Student: The target is a Streptomyces polyketide cyclase / dehydrase and lipid transport protein, or one domain of it: MQLTMSRLSVPSRTPLPEGLDAELREAGVFWDAVRVPGDSGERVLAVLDDDCGAVIRDACNRTVYFMVRPGAADAWRFPVEARVRVLGTGCYVVVPPPHCDRWAAVFWARPVVNGRVLTRSRRLHAVIQNVVAGASAR

The starting nanobody, numbered sequentially, is: QVQLAESGGGLVQPGGSLRLSCSASGGIFSDYDMGWYRQAPGKQRELVASIFAGRGGITNYADSVKGRFTISRDNVEKRVYLEMNNLKPEDTAVYYCNAENEYAEYWGQGTQVTVSS

Predicted starting complex, target first:
């Protein structure tokens, strides 16, 4: 975690950007982010299907971010090689605007539907564990 | 806002059975995924079993209890149960009821289960 304040956007009063531009938002306020890279991230997204909240895709780094209730993922543990990271207080995430171009570097893999931003943490935890443990690797 | 109260713990011999109950009040019970956790002295709290709100009531179990424990819920009575069979000394712990949705998590006060001759 970096303690030096960035010159980018500071946390706002809303969970997600409302304007036209992506914003750098601090985790630990309205949500924590769970970053799942590579094929694992895509498999988790596919298994959850519509049983999740909004999901950010970073196309350049081939990774997805799930959003959970702040603090919910603090005790999660995964194999180091899975490279799953929990981003809480003091971490920042680039969050796309509500309607973003597919050519953008960061966009919604799953947009907010019916106001649902967050994914239920226990459900997300179980799916990630199964995917990264290789027990259900196909 | 949800309040959880466990009951049914106690002392039981190895191989015996117990049925834990958790009553819920406040909130909309059917909105919450329910679970049982346990914590033995000197160990971290661990998930024992969980049962989803909706989606046919999907259940999950820790490997150490599969085949011996059964979780169930009654949305009308607002209760969650943990039926524990073939109990072993390593099942000794304080058992906690848990309720969770996207926005909030609630815990009961815990009920002691002791498996000893």
């Amino acid at each position: 975690m970096q303690l030096t304040m960035s010159r980018l956007s500071v946390p706002s009063r809303t969970p997600l950007p409302e304007g036209l531009d992506a914003e750098l938002r601090e985790a630990g306020v309205f949500w924590d982010a769970v970053r799942v890279p590579g094929d694992s991230g895509e498999r988790v997204l596919a298994v959850l299907d519509d049983d999740c909240g909004a999901v950010i895709r970073d196309a350049c780094n081939r990774t997805v971010y799930f959003m959970v209730r702040p603090g919910a993922a603090d005790a999660w543990r995964f194999p180091v090689e899975a490279r799953v990271r929990v981003l809480g207080t003091g971490c920042y995430v680039v969050v796309p605007p509500p309607h973003c171009d597919r050519w953008a570097a960061v966009f919604w893999a799953r947009p907010v539907v019916n106001g649902r931003v967050l994914t239920r943490s226990r459900r997300l935890h179980a799916v990630i564990q199964n995917v990264v443990a290789g027990a259900s690797a196909r | 806002q949800v309040q959880l109260a466990e009951s049914g713990g106690g002392l039981v011999q190895p191989g015996g059975s117990l049925r834990l109950s958790c009553s819920a009040s406040g909130g909309i019970f059917s909105d919450y995924d329910m679970g049982w956790y346990r914590q033995a002295p000197g160990k971290q709290r661990e998930l024992v079993a969980s049962i989803f709100a909706g989606r046919g009531g999907i259940t999950n179990y820790a490997d150490s209890v599969k085949g011996r424990f059964t979780i169930s819920r009654d949305n009308v009575e607002k209760r969650v149960y943990l039926e524990m069979n073939n109990l072993k000394p390593e099942d000794t712990a304080v058992y906690y009821c848990n309720a969770e949705n996207e926005y909030a998590e609630y815990w009961g006060q815990g009920t002691q289960v002791t498996v000893s001759s």

Tutor: Every structure and binding outcome here is predicted, not measured.

Student: What does N98E+E105Y do? The binder's N98 hydrogen-bonds to target R122, and its E105 forms a salt bridge with target R69.

Tutor: It is predicted to be advantageous and becomes the reference. The pose shifts: E98 pairs with R69 and R122, while Y105 lies against target R69, P70 and L118. The charge pairing with R69 probably just relocates, freeing position 105 for packing, though neither substitution is isolated.

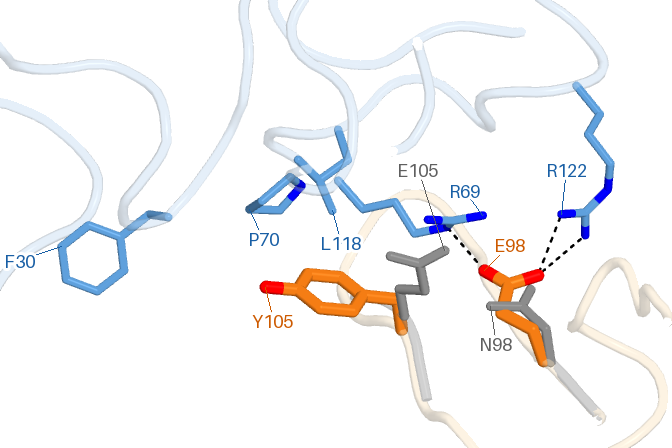
N98E+E105Y near target R69, P70, L118 and R122, with old side chains gray, new ones orange and target residues blue. These views use one predicted model apiece and draw its polar contacts as dashes; the discussion ignores those that don't recur across predictions.

Student: And D33Y+F52Q? Binder D33 forms salt bridges with target R120 and R123, and F52 rests against R122 and R123.

Tutor: This is a far poorer predicted binder, with no reliable placement. Losing an acid and a ring beside those arginines plausibly removes both attraction and packing.

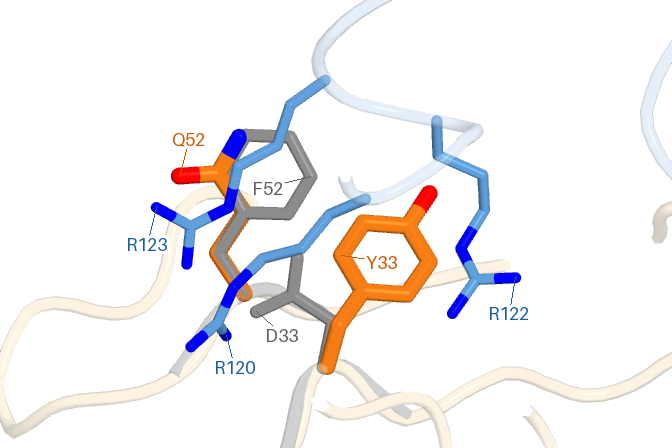
D33Y+F52Q beside target R120, R122 and R123.

Student: What about G35K+Y105S? Binder G35 only grazes target R122, while Y105 covers R69, P70 and L118.

Tutor: The pair is computed to be highly unfavorable, and no dependable complex emerges. Lysine may crowd and repel R122, and serine offers little surface in place of the ring.

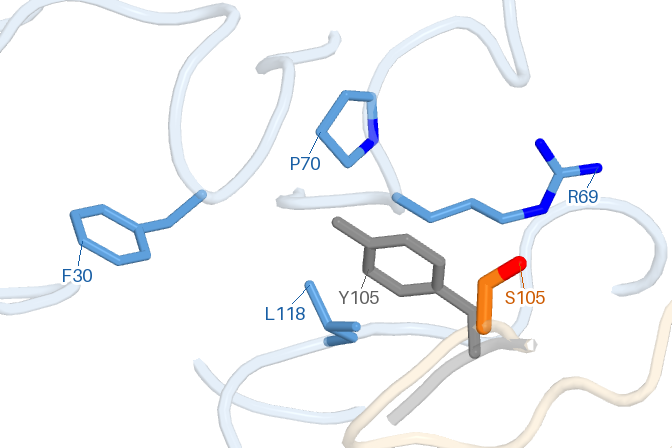
Y105S near target R69, P70 and L118.

Student: How does D33Q+Y105D fare? It replaces the acid facing target R120 and R123 and the ring on R69, P70 and L118.

Tutor: It is expected to be a much weaker binder, and its position is uncertain. Glutamine can hydrogen-bond but lacks the charge for salt bridges; the missing ring may matter too.

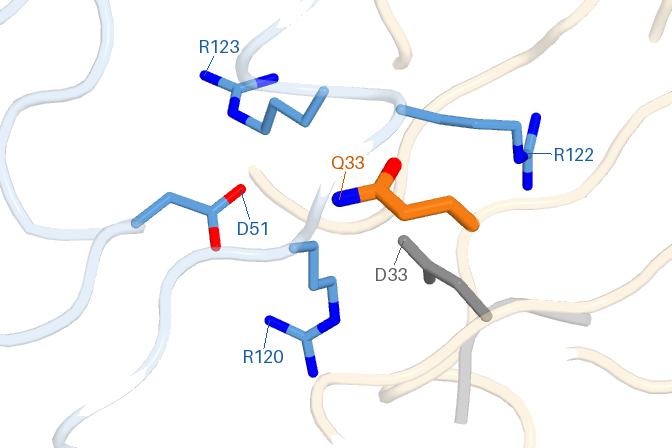
D33Q among target D51, R120, R122 and R123.

Student: And S50A+F52I? Both binder residues touch target R122, and F52 also meets R123.

Tutor: That is predicted to be deleterious. A50 still contacts R122, but I52 hardly reaches R123, and binder A53 loses its backbone hydrogen bond to that arginine. Isoleucine's branched shape may fit poorly here.

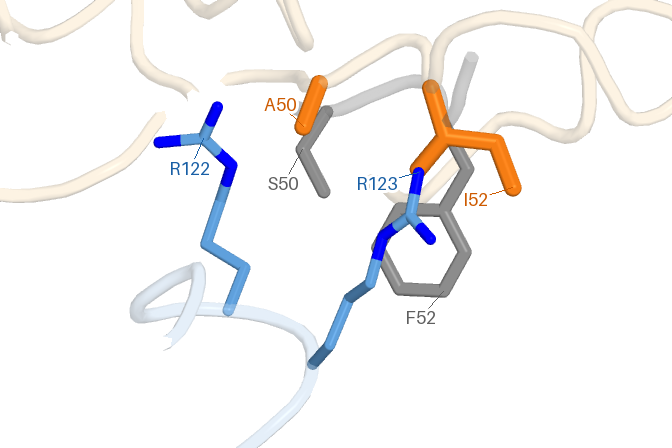
S50A+F52I beside target R122 and R123.

Student: What of D31E+S50R? Binder D31 engages target R120 through a backbone hydrogen bond and a salt bridge, and S50 sits against R122.

Tutor: Severe damage is predicted, with no trustworthy pose. Arginine beside R122 suggests repulsion, although the longer acid at 31 could contribute.

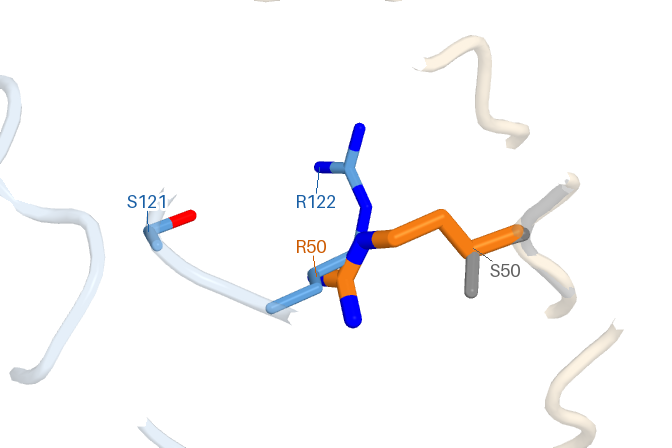
S50R near target S121 and R122.

Student: How about A53N+Y105V? The backbone of binder A53 bonds to target R123, and Y105 spans R69, P70 and L118.

Tutor: This design is a much poorer predicted binder. N53 keeps the backbone bond, but V105 reaches only R69. The pose moves, and binder D33 and Y37 lose hydrogen bonds to the target. Valine seems too small to replace the ring.

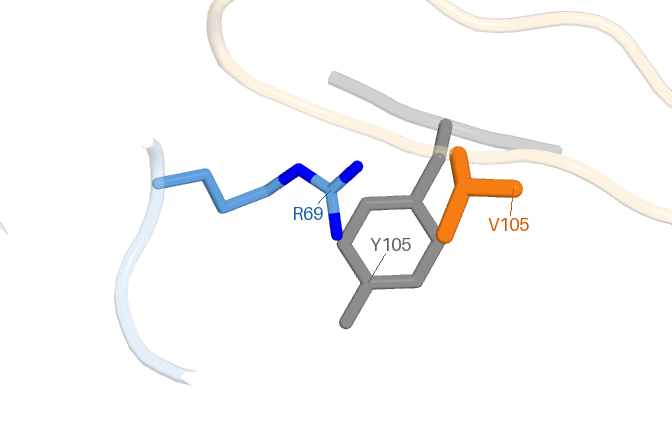
Y105V beside target R69.

Student: And R55S+Y105D? Binder R55 pairs with target D51, close to the like-charged R123, and Y105 is again the ring on R69, P70 and L118.

Tutor: It is computed to be unfavorable. In a shifted pose, S55 makes no lasting contact, and D105 bridges to R69 but misses P70 and L118. The new salt bridge apparently cannot repay those losses.

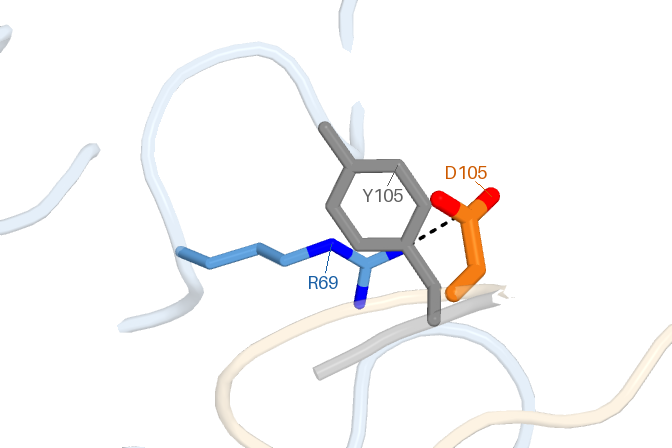
Y105D next to target R69.

Student: What happens with D33S+Y103F? Binder D33 pairs with target R120 and R123, and Y103 leans on the target loop at G115 and R116.

Tutor: A far weaker binder is expected, with no convincing pose. Every replacement of D33 has fared this way, suggesting its charge matters, but each comes with a second substitution.

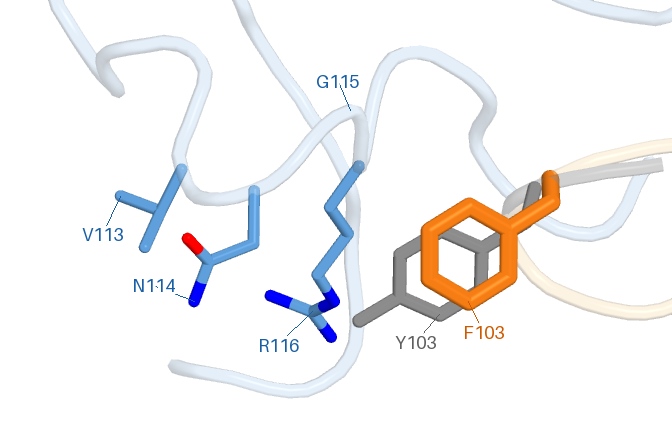
Y103F by target N114, G115 and R116.

Student: And F52L+Y105F? The old rings contact target R122 and R123, and R69, P70 and L118, respectively.

Tutor: These are predicted to be tolerated, with no real gain, so the reference stays. L52 still packs against R123, and F105 keeps the tyrosine's partners, so the hydroxyl looks dispensable.

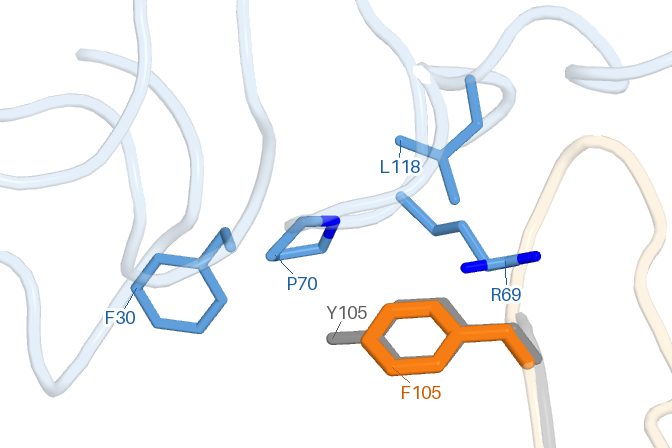
Y105F near target R69, P70 and L118.

Student: What about S50T+E98Q? Binder S50 touches target R122, and E98 bridges R69 and R122.

Tutor: The combination is predicted to be very damaging, leaving the pose unresolved. Glutamine keeps glutamate's shape without its charge, a likely cost between arginines, though threonine may share the blame.

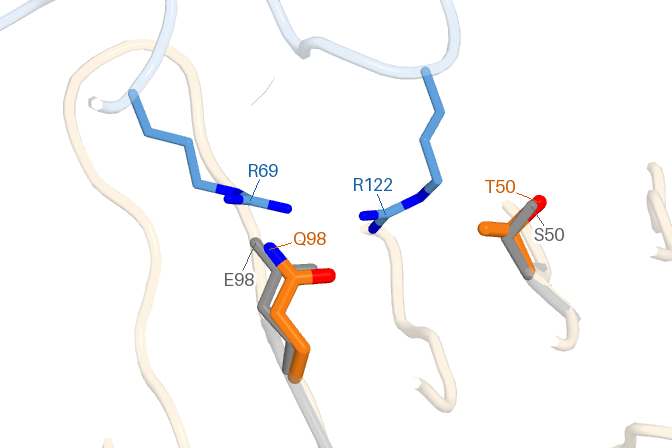
S50T+E98Q near target R69 and R122.

Student: How does R55K+Y103R do? Binder R55 pairs with target D51, and Y103 rests on G115 and R116.

Tutor: It is a better predicted binder and becomes the reference. K55 keeps the D51 salt bridge and packs against R123. R103 hydrogen-bonds to the backbone of target N114 and lies along R116. These added contacts may outweigh the nearby like charges, but the credit cannot be divided.

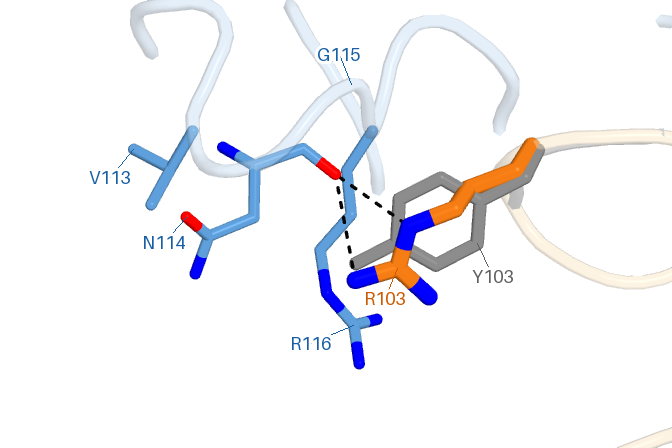
Y103R by target N114, G115 and R116.

Student: And R103Y+Y105D? That swaps the arginine at target N114 and R116 and the ring on R69, P70 and L118.

Tutor: It is computed to be strongly unfavorable. Y103 contacts L118 instead, D105 pairs with R69, and binder K55 loses target D51. Again, an acid at 105 seems a poor exchange for broad packing.

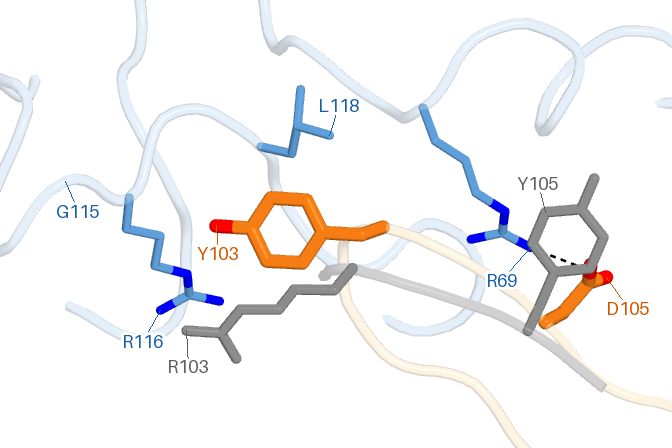
R103Y+Y105D near target R69, R116 and L118.

Student: What of S50Y+Y105W? Binder S50 adjoins target R122, and Y105 lies over R69, P70 and L118.

Tutor: The effect is predicted to be neutral, and the reference is unchanged. Both new rings keep those partners. Position 50 evidently has room for tyrosine, so bulk alone is unlikely to explain the arginine and threonine designs.

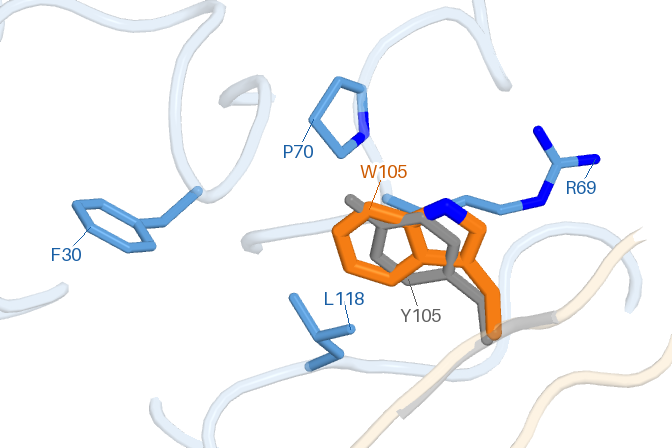
Y105W near target R69, P70 and L118.

Student: And D31S+F52Y? Binder D31 bonds through its backbone to target R120, and F52 meets R122 and R123.

Tutor: This is predicted to be tolerated, about level with the reference, which stays. S31 preserves the backbone bond, which presumably needs no acid, and Y52 packs against R123.

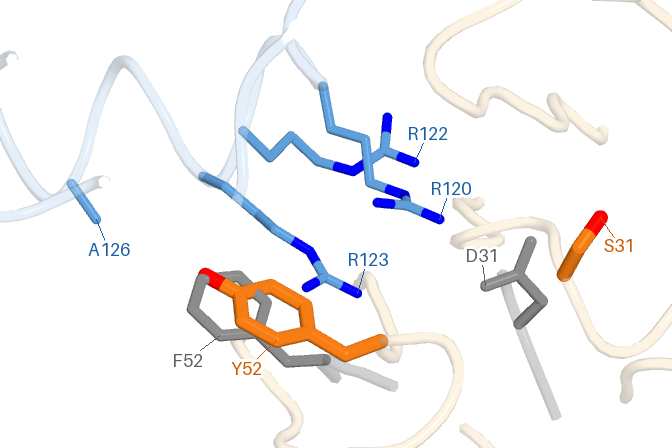
D31S+F52Y near target R120, R122 and R123.

Student: What about E98D+N101Y? Binder E98 bridges target R69 and R122, while N101 just brushes L118 and R120.

Tutor: It is expected to be a much weaker binder, with no credible pose. Aspartate may be too short to span those arginines, or tyrosine may crowd the interface.

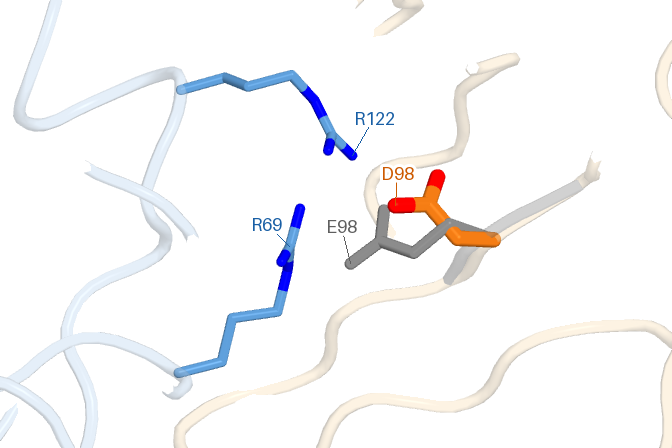
E98D near target R69 and R122.

Student: Which design comes out best overall?

Tutor: N98E+E105Y+R55K+Y103R, a far better predicted binder than the start, with a confidently modelled interface: QVQLAESGGGLVQPGGSLRLSCSASGGIFSDYDMGWYRQAPGKQRELVASIFAGKGGITNYADSVKGRFTISRDNVEKRVYLEMNNLKPEDTAVYYCEAENERAYYWGQGTQVTVSS

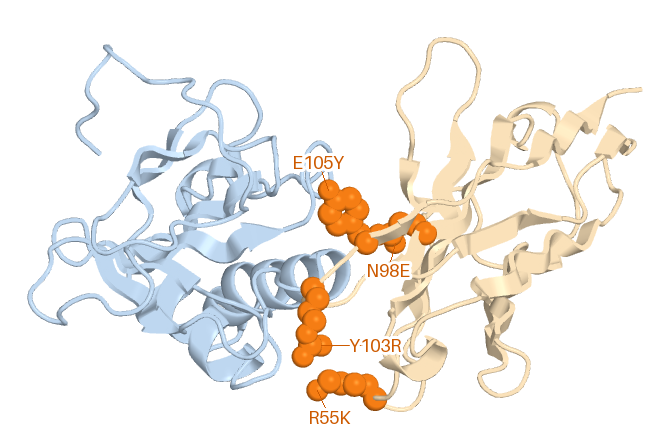
The final complex, target pale blue and binder pale orange, with side chains changed from the start as orange spheres.

Student: So what does this target want?

Tutor: The predictions favor acids facing its arginines: binder D33 at R120 and R123, E98 and E100 at R69 and R122, and E102 at R116 and R120, though E100 and E102 are never varied. They favor an aromatic at 105 over target R69, P70 and L118, and phenylalanine, tyrosine or leucine at 52 against R123. Lysine at 55, near target D51, and arginine at 103, reaching the N114 backbone, are favored together.

With the caution that substitutions always come in pairs, the predictions argue against neutralizing D33, neutralizing or shortening E98, small side chains at 105, and positive charge at 35 or 50 beside target R122.